# A minibinder against the glycine loop of an Actinomadura cyclase

The most distinctive residue of this site was a glycine, flanked by another on each side, in a loop between two strands of a cyclase from Actinomadura. Glycine has no side chain, so the loop offered mostly backbone, with arginines nearby. All structures and binding effects here were model predictions, and experiments might disagree.

Target sequence: MGTITESVNVTVPVAVAYRQWTRSETFPRFMAGVREVRRIDEATTRWAARGGGVVREFDVTVVERLPQERIAWTSPDGPLHSGVVTFRRLDATTARVTVRLEFDPERIAARTGDRAGALTRRLKGDLQRFKRLVEGRARDVDGVTV

Starting minibinder, 71 residues: SEFEVRKDLASLEEFVRELRQAARNGRLRDYDEDELDEVREVFRVLLERARDPETRRRIERARREFLAIIA

Computed backbone of the complex, before any changes:
Amino acid sequence: MGTITESVNVTVPVAVAYRQWTRSETFPRFMAGVREVRRIDEATTRWAARGGGVVREFDVTVVERLPQERIAWTSPDGPLHSGVVTFRRLDATTARVTVRLEFDPERIAARTGDRAGALTRRLKGDLQRFKRLVEGRARDVDGVTV
Amino acid sequence: SEFEVRKDLASLEEFVRELRQAARNGRLRDYDEDELDEVREVFRVLLERARDPETRRRIERARREFLAIIA
């Protein structure tokens, strides 16, 4: 089982960062290749995502939610086996969001030559887009943006 | 399975059509090099898994088109 871990600092309170992550309908807005996420039940969503030119559907099941601290999920039939996102308060208006992904090397390693590097770059890009999304929404909640 | 190979191949053929359109419109730079590398690898894996000669010919045709577009 391989792992990658990436972090981003966001200029919003930790509660805001956590709440944004729980809004599963927004994942297509910041995760590259994700075309659709629909809720199946309280813990499970069905994803349609494109990777390597191939669209796949898979389920993601949340297995742990600790408010403002972490969300853990598993996706045994998906491209990534499991993951956890953690939220750390840095101060009243800033949080650190850390994502750790676990993947089956057999499922991923056969697809690209530098698979850990490519996954790392993708996750970094996704977290930067998440940062922009959550920081933009926080401004909208406070009122009309400039 | 051969069904799964054909399903993935259909998705790849659609992707190649999209890529061709992007190339015609001068938008090929919108595609990430990591994504294109992953596509190369998916073609390689499909050729390893395919058993049916017709399916293999379809994979090879789609792969040739892909490589020609990104050359």

The binder's first helix laid S11, L12 and F15 along the target's R50, G53 and V54, while its D8 and E18 formed salt bridges with target R56 and R50. Its second helix covered target G51 and G52 and reached R111, R121 and R122. Every swap below was made in the binder, on the current lead, which was initially this design.

## The paired helices

The E18F+E41A variant was predicted to bind far less strongly than the current lead. E18 had paired with target R50, and E41 had rested against target R111. Losing acids beside arginines was a plausible cost, but no reliable pose emerged to confirm it.

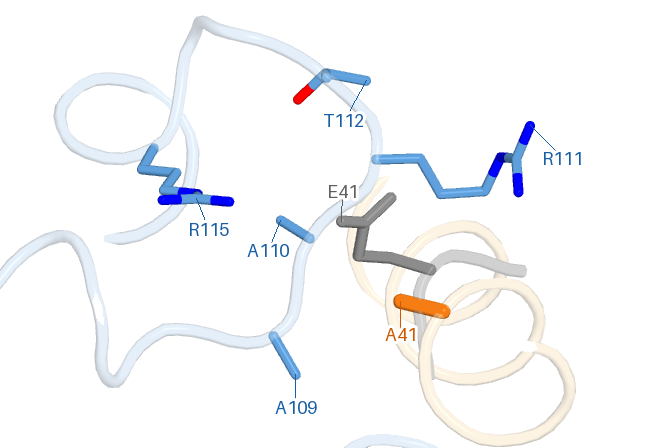
E41A near target R111 and R115, with the old side chain gray, the new one orange and target residues blue. Throughout, dashed lines are the polar contacts of just the one model drawn; some don't hold up in repeat predictions, and the text doesn't count them.

D8Q+V39Q seemed to diminish predicted affinity greatly. D8 had touched target V54 and paired with R56, while V39 had lain against target G52. Glutamine removed the charge at one position and added polar bulk at the other, and the complex could not be modelled with confidence.

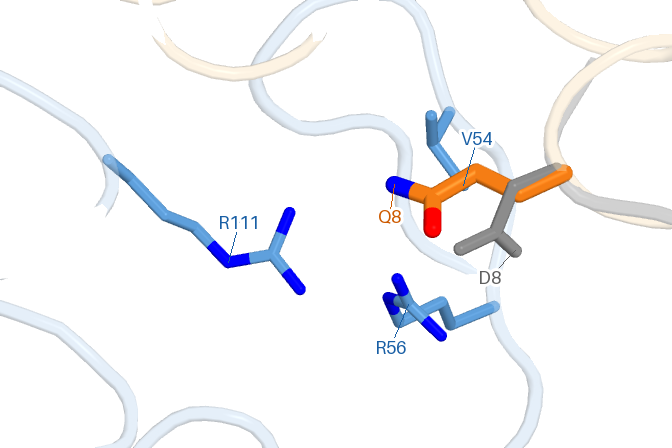
D8Q, laid onto the earlier design's pose, near target V54, R56 and R111.

With F15T+E35D, computed recognition of the target deteriorated sharply. The F15 ring had covered target R50 and G53, whereas E35 had only grazed R50. Threonine probably could not fill the ring's space, although the uncertain pose left this untested.

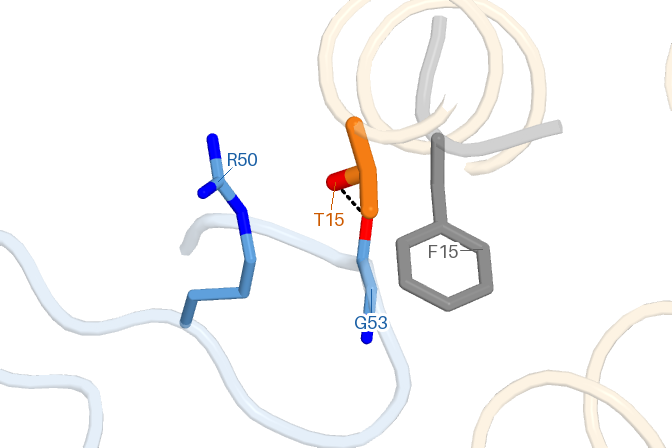
F15T beside target R50 and G53.

## The glycine loop and its neighbors

Predicted binding after Y31E+V42N was better than that of the current lead. Y31 had merely brushed target R50, and E31 made no lasting contact. V42 had leaned on target G52, but N42 hydrogen-bonded to that backbone and packed against V54. Binder L12 also gained a backbone hydrogen bond with target G53. An amide plausibly suited the exposed loop, though neither swap was tested alone. Both were carried forward.

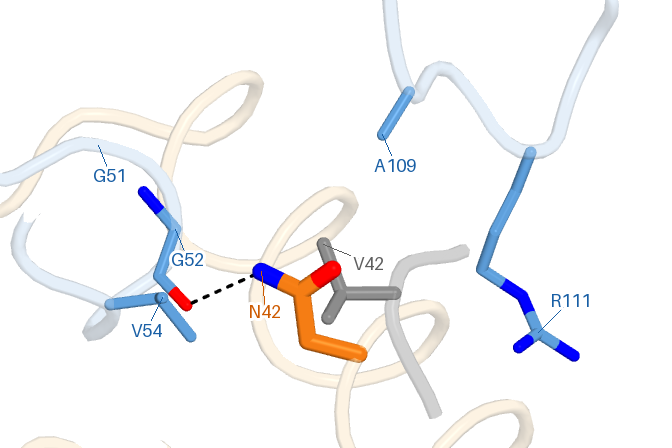
V42N beside target G51, G52 and V54.

In simulations, L12V+E18Q+N42F was predicted to bind far less favorably than the current lead. The swaps shortened the leucine against target G53 and V54, neutralized the partner of R50 and removed the amide bonded to G52. Without a dependable pose, the blame could not be divided.

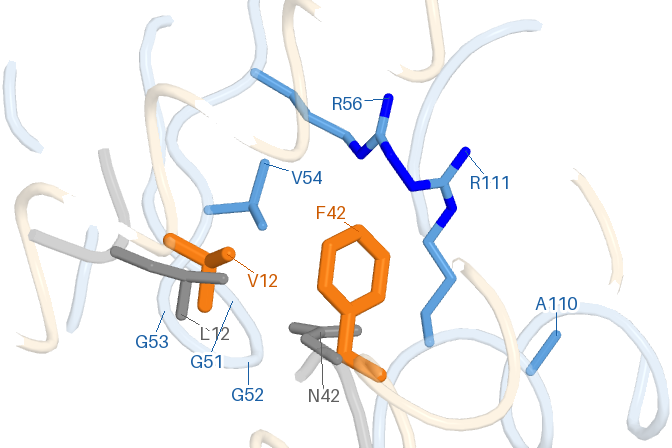
N42F and L12V around target G51 to V54.

The S11A+L12Y+D37I variant appeared, by prediction, to bind far more weakly. S11 and L12 had both touched target V54, while D37 had scarcely reached R111. Tyrosine may have crowded the loop, but no trustworthy placement was found.

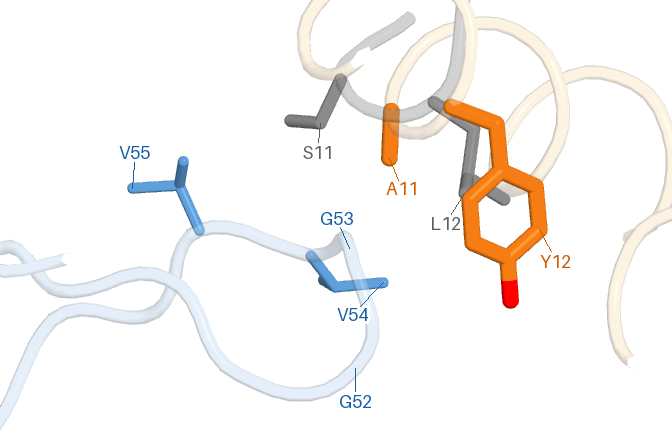
L12Y and S11A along target G52 to V55.

L12G+D37Q seemed to cut modelled affinity severely, again leaving the pose unresolved. D37's contact with target R111 had been marginal, so suspicion fell on glycine, which removed the side chain covering target G53 and V54 and tends to destabilize helices.

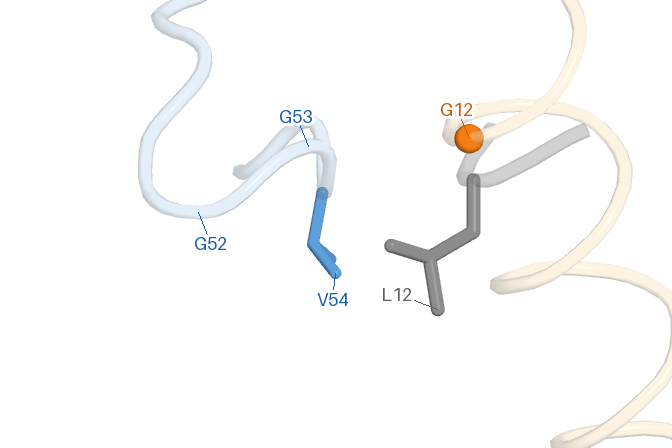
L12G beside target G52, G53 and V54.

Once E18R+R40N+N42D was made, predicted recognition fell steeply, and the binder could not be placed reliably. R40 had made no steady contact. However, arginine replaced the acid facing target R50, and aspartate lacked the donor group that N42 had offered to target G52.

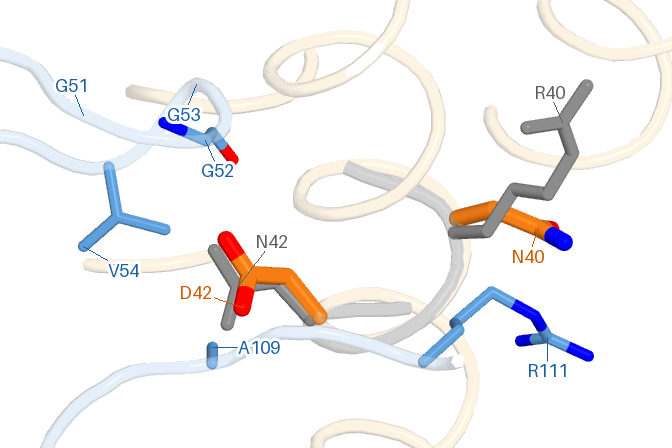
N42D and R40N, laid onto the earlier design's pose, near target G51 to V54.

## The surrounding arginines

Computed binding after R27G+E35D+N42E was worse than that of the current lead. Position 27 stayed off the target. In the lead, E35 packed on target G51, hydrogen-bonded to G52 and paired with R122, but the shorter D35 kept only the salt bridge. E42 reached target R56 yet gave up the hydrogen bond to G52. Binder S11 gained a bond to target V55, while the L12 bond to target G53 and the E14 bridge to target R35 disappeared. The new contacts apparently did not repay the losses.

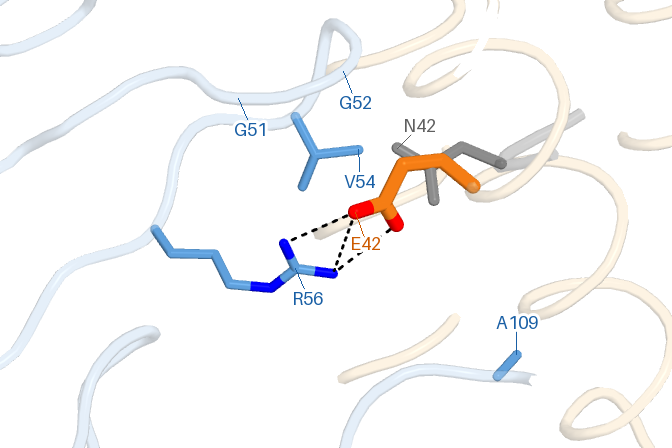
N42E near target G52, V54 and R56.

In simulations, F15Y+D34Q+E35D was predicted to bind less favorably. Y15 preserved the ring's packing on target R50 and G53. Q34 touched target R115 and A118 but lost the bridge to R121, which binder D32 took up. D35 again held target R122 without reaching the loop, suggesting that glutamate's length mattered.

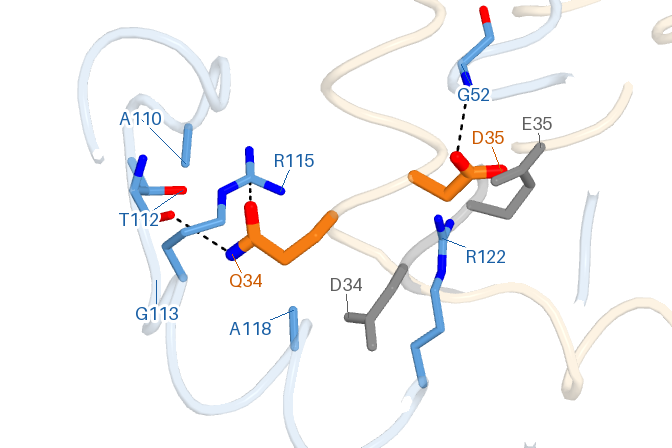
D34Q and E35D near target G52, R115, A118 and R122.

The F15W+E18W variant was expected to bind less strongly. W15 still covered target R50 and G53, but W18 found no steady partner in place of the R50 salt bridge, and binder E14 lost target R35. The missing charge pairs were the likelier cause.

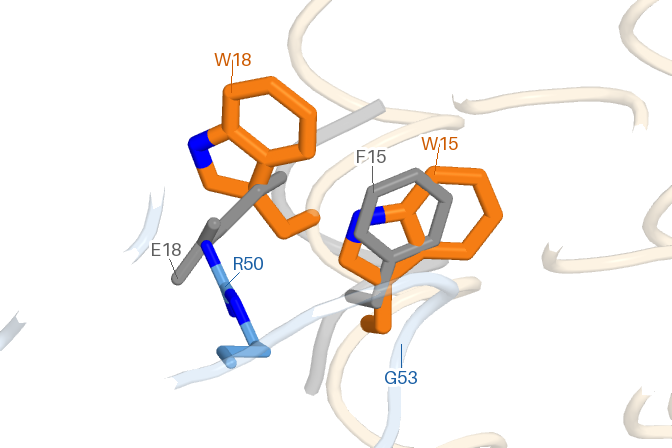
F15W and E18W beside target R50 and G53.

L12I+E38R seemed to leave predicted affinity intact. I12 retained leucine's contacts with target G53 and V54. R38 traded contacts with target G52 and R122 for packing on A109, while binder S11 and N42 gained hydrogen bonds to the backbone of target G53 and G51, respectively. The E38 salt bridge thus looked dispensable, but the lead stayed unchanged.

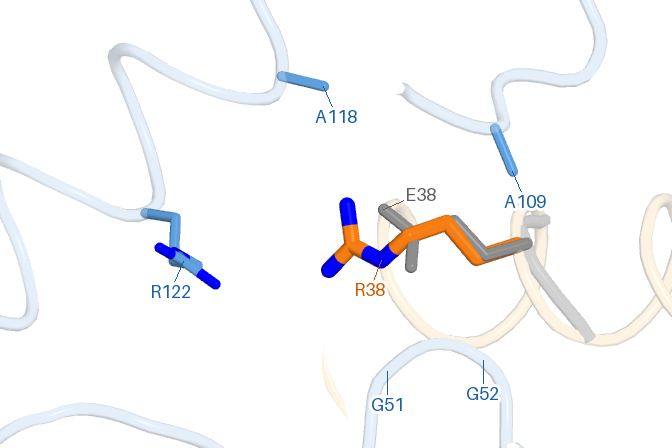
E38R near target G52, A109 and R122.

With E35R+D37N, modelled recognition deteriorated. N37 lost only a faint contact with target R111. Arginine at 35, however, gave up the hold on target G51, G52 and R122 and just skimmed A32 and G52. A new bond from binder N42 to target G51 apparently could not compensate.

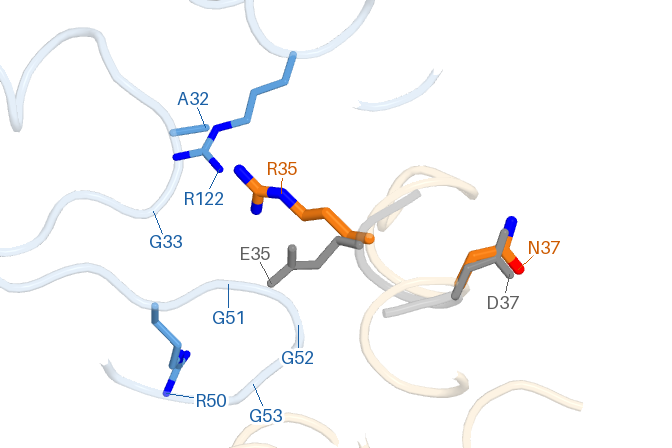
E35R and D37N, with target A32, G51, G52 and R122.

## Helix 2 and the target's second loop

Predicted binding after S11F+D34N+E38Y was far worse than that of the current lead. F11 added packing on target V55, but N34 lost the bridge to R121, and Y38 left G52 and R122 for A109. Binder F15 also slipped off target R50, hinting that the added rings disturbed the fit.

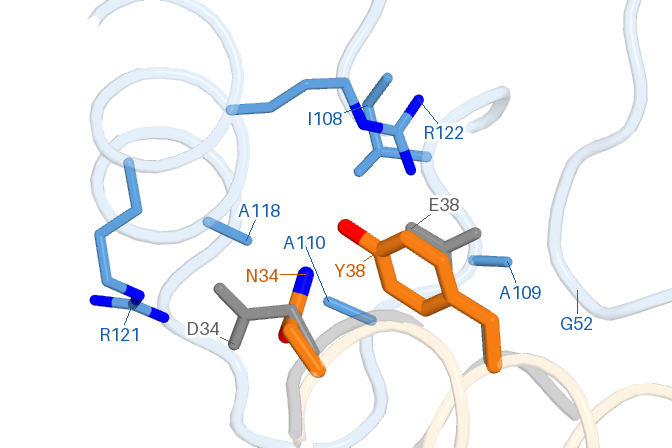
E38Y and D34N near target A109, A118, R121 and R122.

In simulations, D30E+E38G was predicted to bind more favorably. Position 30 made no steady contact either way. G38 surrendered the bridge to target R122 and only brushed G52, A109 and A110. Meanwhile binder E35 gained packing on target G52 and a hydrogen bond to G53, and binder S11 touched target V55. Removing a side chain may have let the loop settle closer. This variant became the current lead.

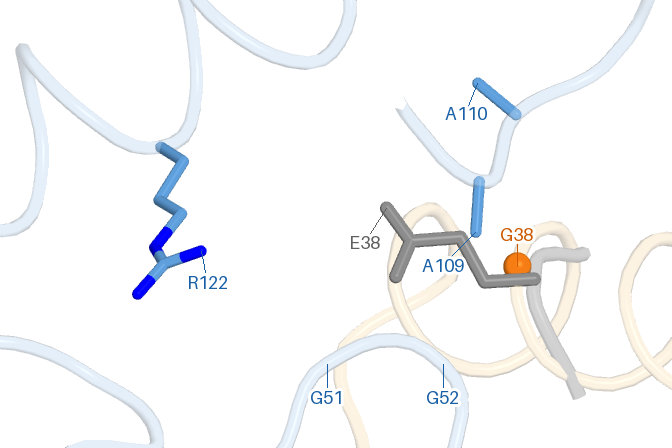
E38G near target G52, A109, A110 and R122.

The V39A+V45R+L67E variant was predicted to bind more strongly. A39 eased away from target G52, and position 67 remained off the interface. V45 had made no steady contact, whereas R45 hydrogen-bonded to the backbone of target E106 and I108. That reach plausibly outweighed the lost packing of binder D37 on target R111 and the like charges now close together, binder R45 by target R115 and binder R49 by target R56. All three swaps were kept.

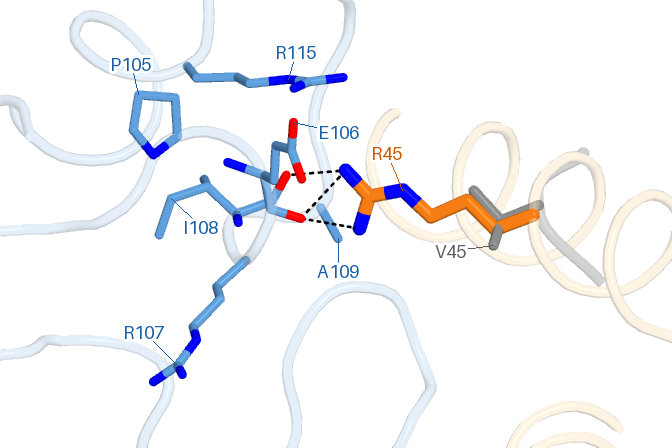
V45R near target E106, I108 and R115.

D8N+E35L+E41R seemed to diminish computed affinity greatly. N8 lost the bridge to target R56, and L35 kept only packing on G52. R41 hydrogen-bonded to target G113 but faced R115 with like charge where E41 had paired with it. Binder S11 and L12 lost their bonds to target V55 and G53. New bonds from binder N42 and R45 to target T112 and A109 apparently fell short of replacing all this.

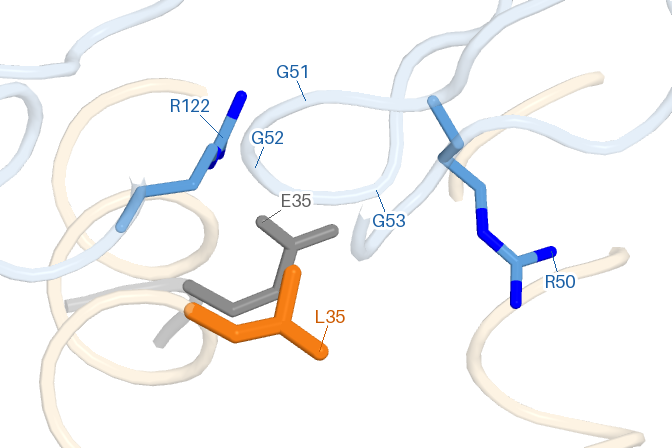
E35L beside target G51, G52, G53 and R122.

## The whole interface

The best design carried D30E+Y31E+E38G+V39A+V42N+V45R+L67E. It was predicted to bind far better than the start, with a confidently modelled interface.

Final sequence: SEFEVRKDLASLEEFVRELRQAARNGRLREEDEDELDGARENFRRLLERARDPETRRRIERARREFEAIIA

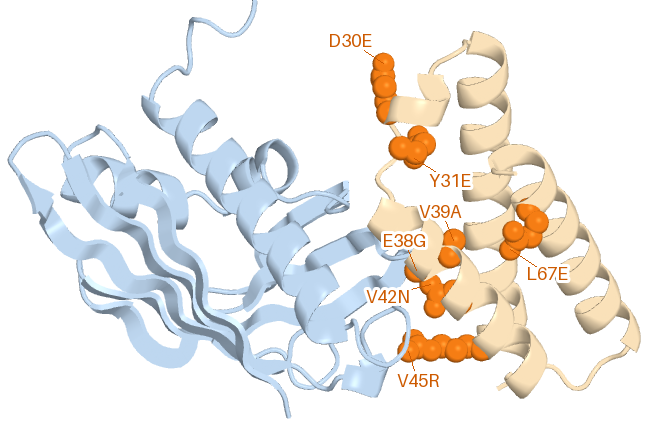
The final complex, with the target pale blue, the binder pale orange and side chains that differ from the start as orange spheres.

Because swaps came in groups, each preference was an inference. The predictions favored hydrogen bonds to the target's exposed backbone, from binder E35 and N42 at the glycine loop and R45 at E106 and I108. They favored leucine or isoleucine at binder position 12, an aromatic ring at 15, and the original serine at 11. Small residues at 38 and 39 suited the close approach to target G52.

Around this center, the predictions favored binder acids facing target arginines: D8 with R56, E14 with R35, E18 with R50, D34 with R121, E35 with R122, D37 with R111 and E41 with R115. They argued against neutralizing or reversing the acids at 8, 18, 34, 35 and 41, shortening E35, putting a ring or an acid at 42, or making position 12 smaller or aromatic.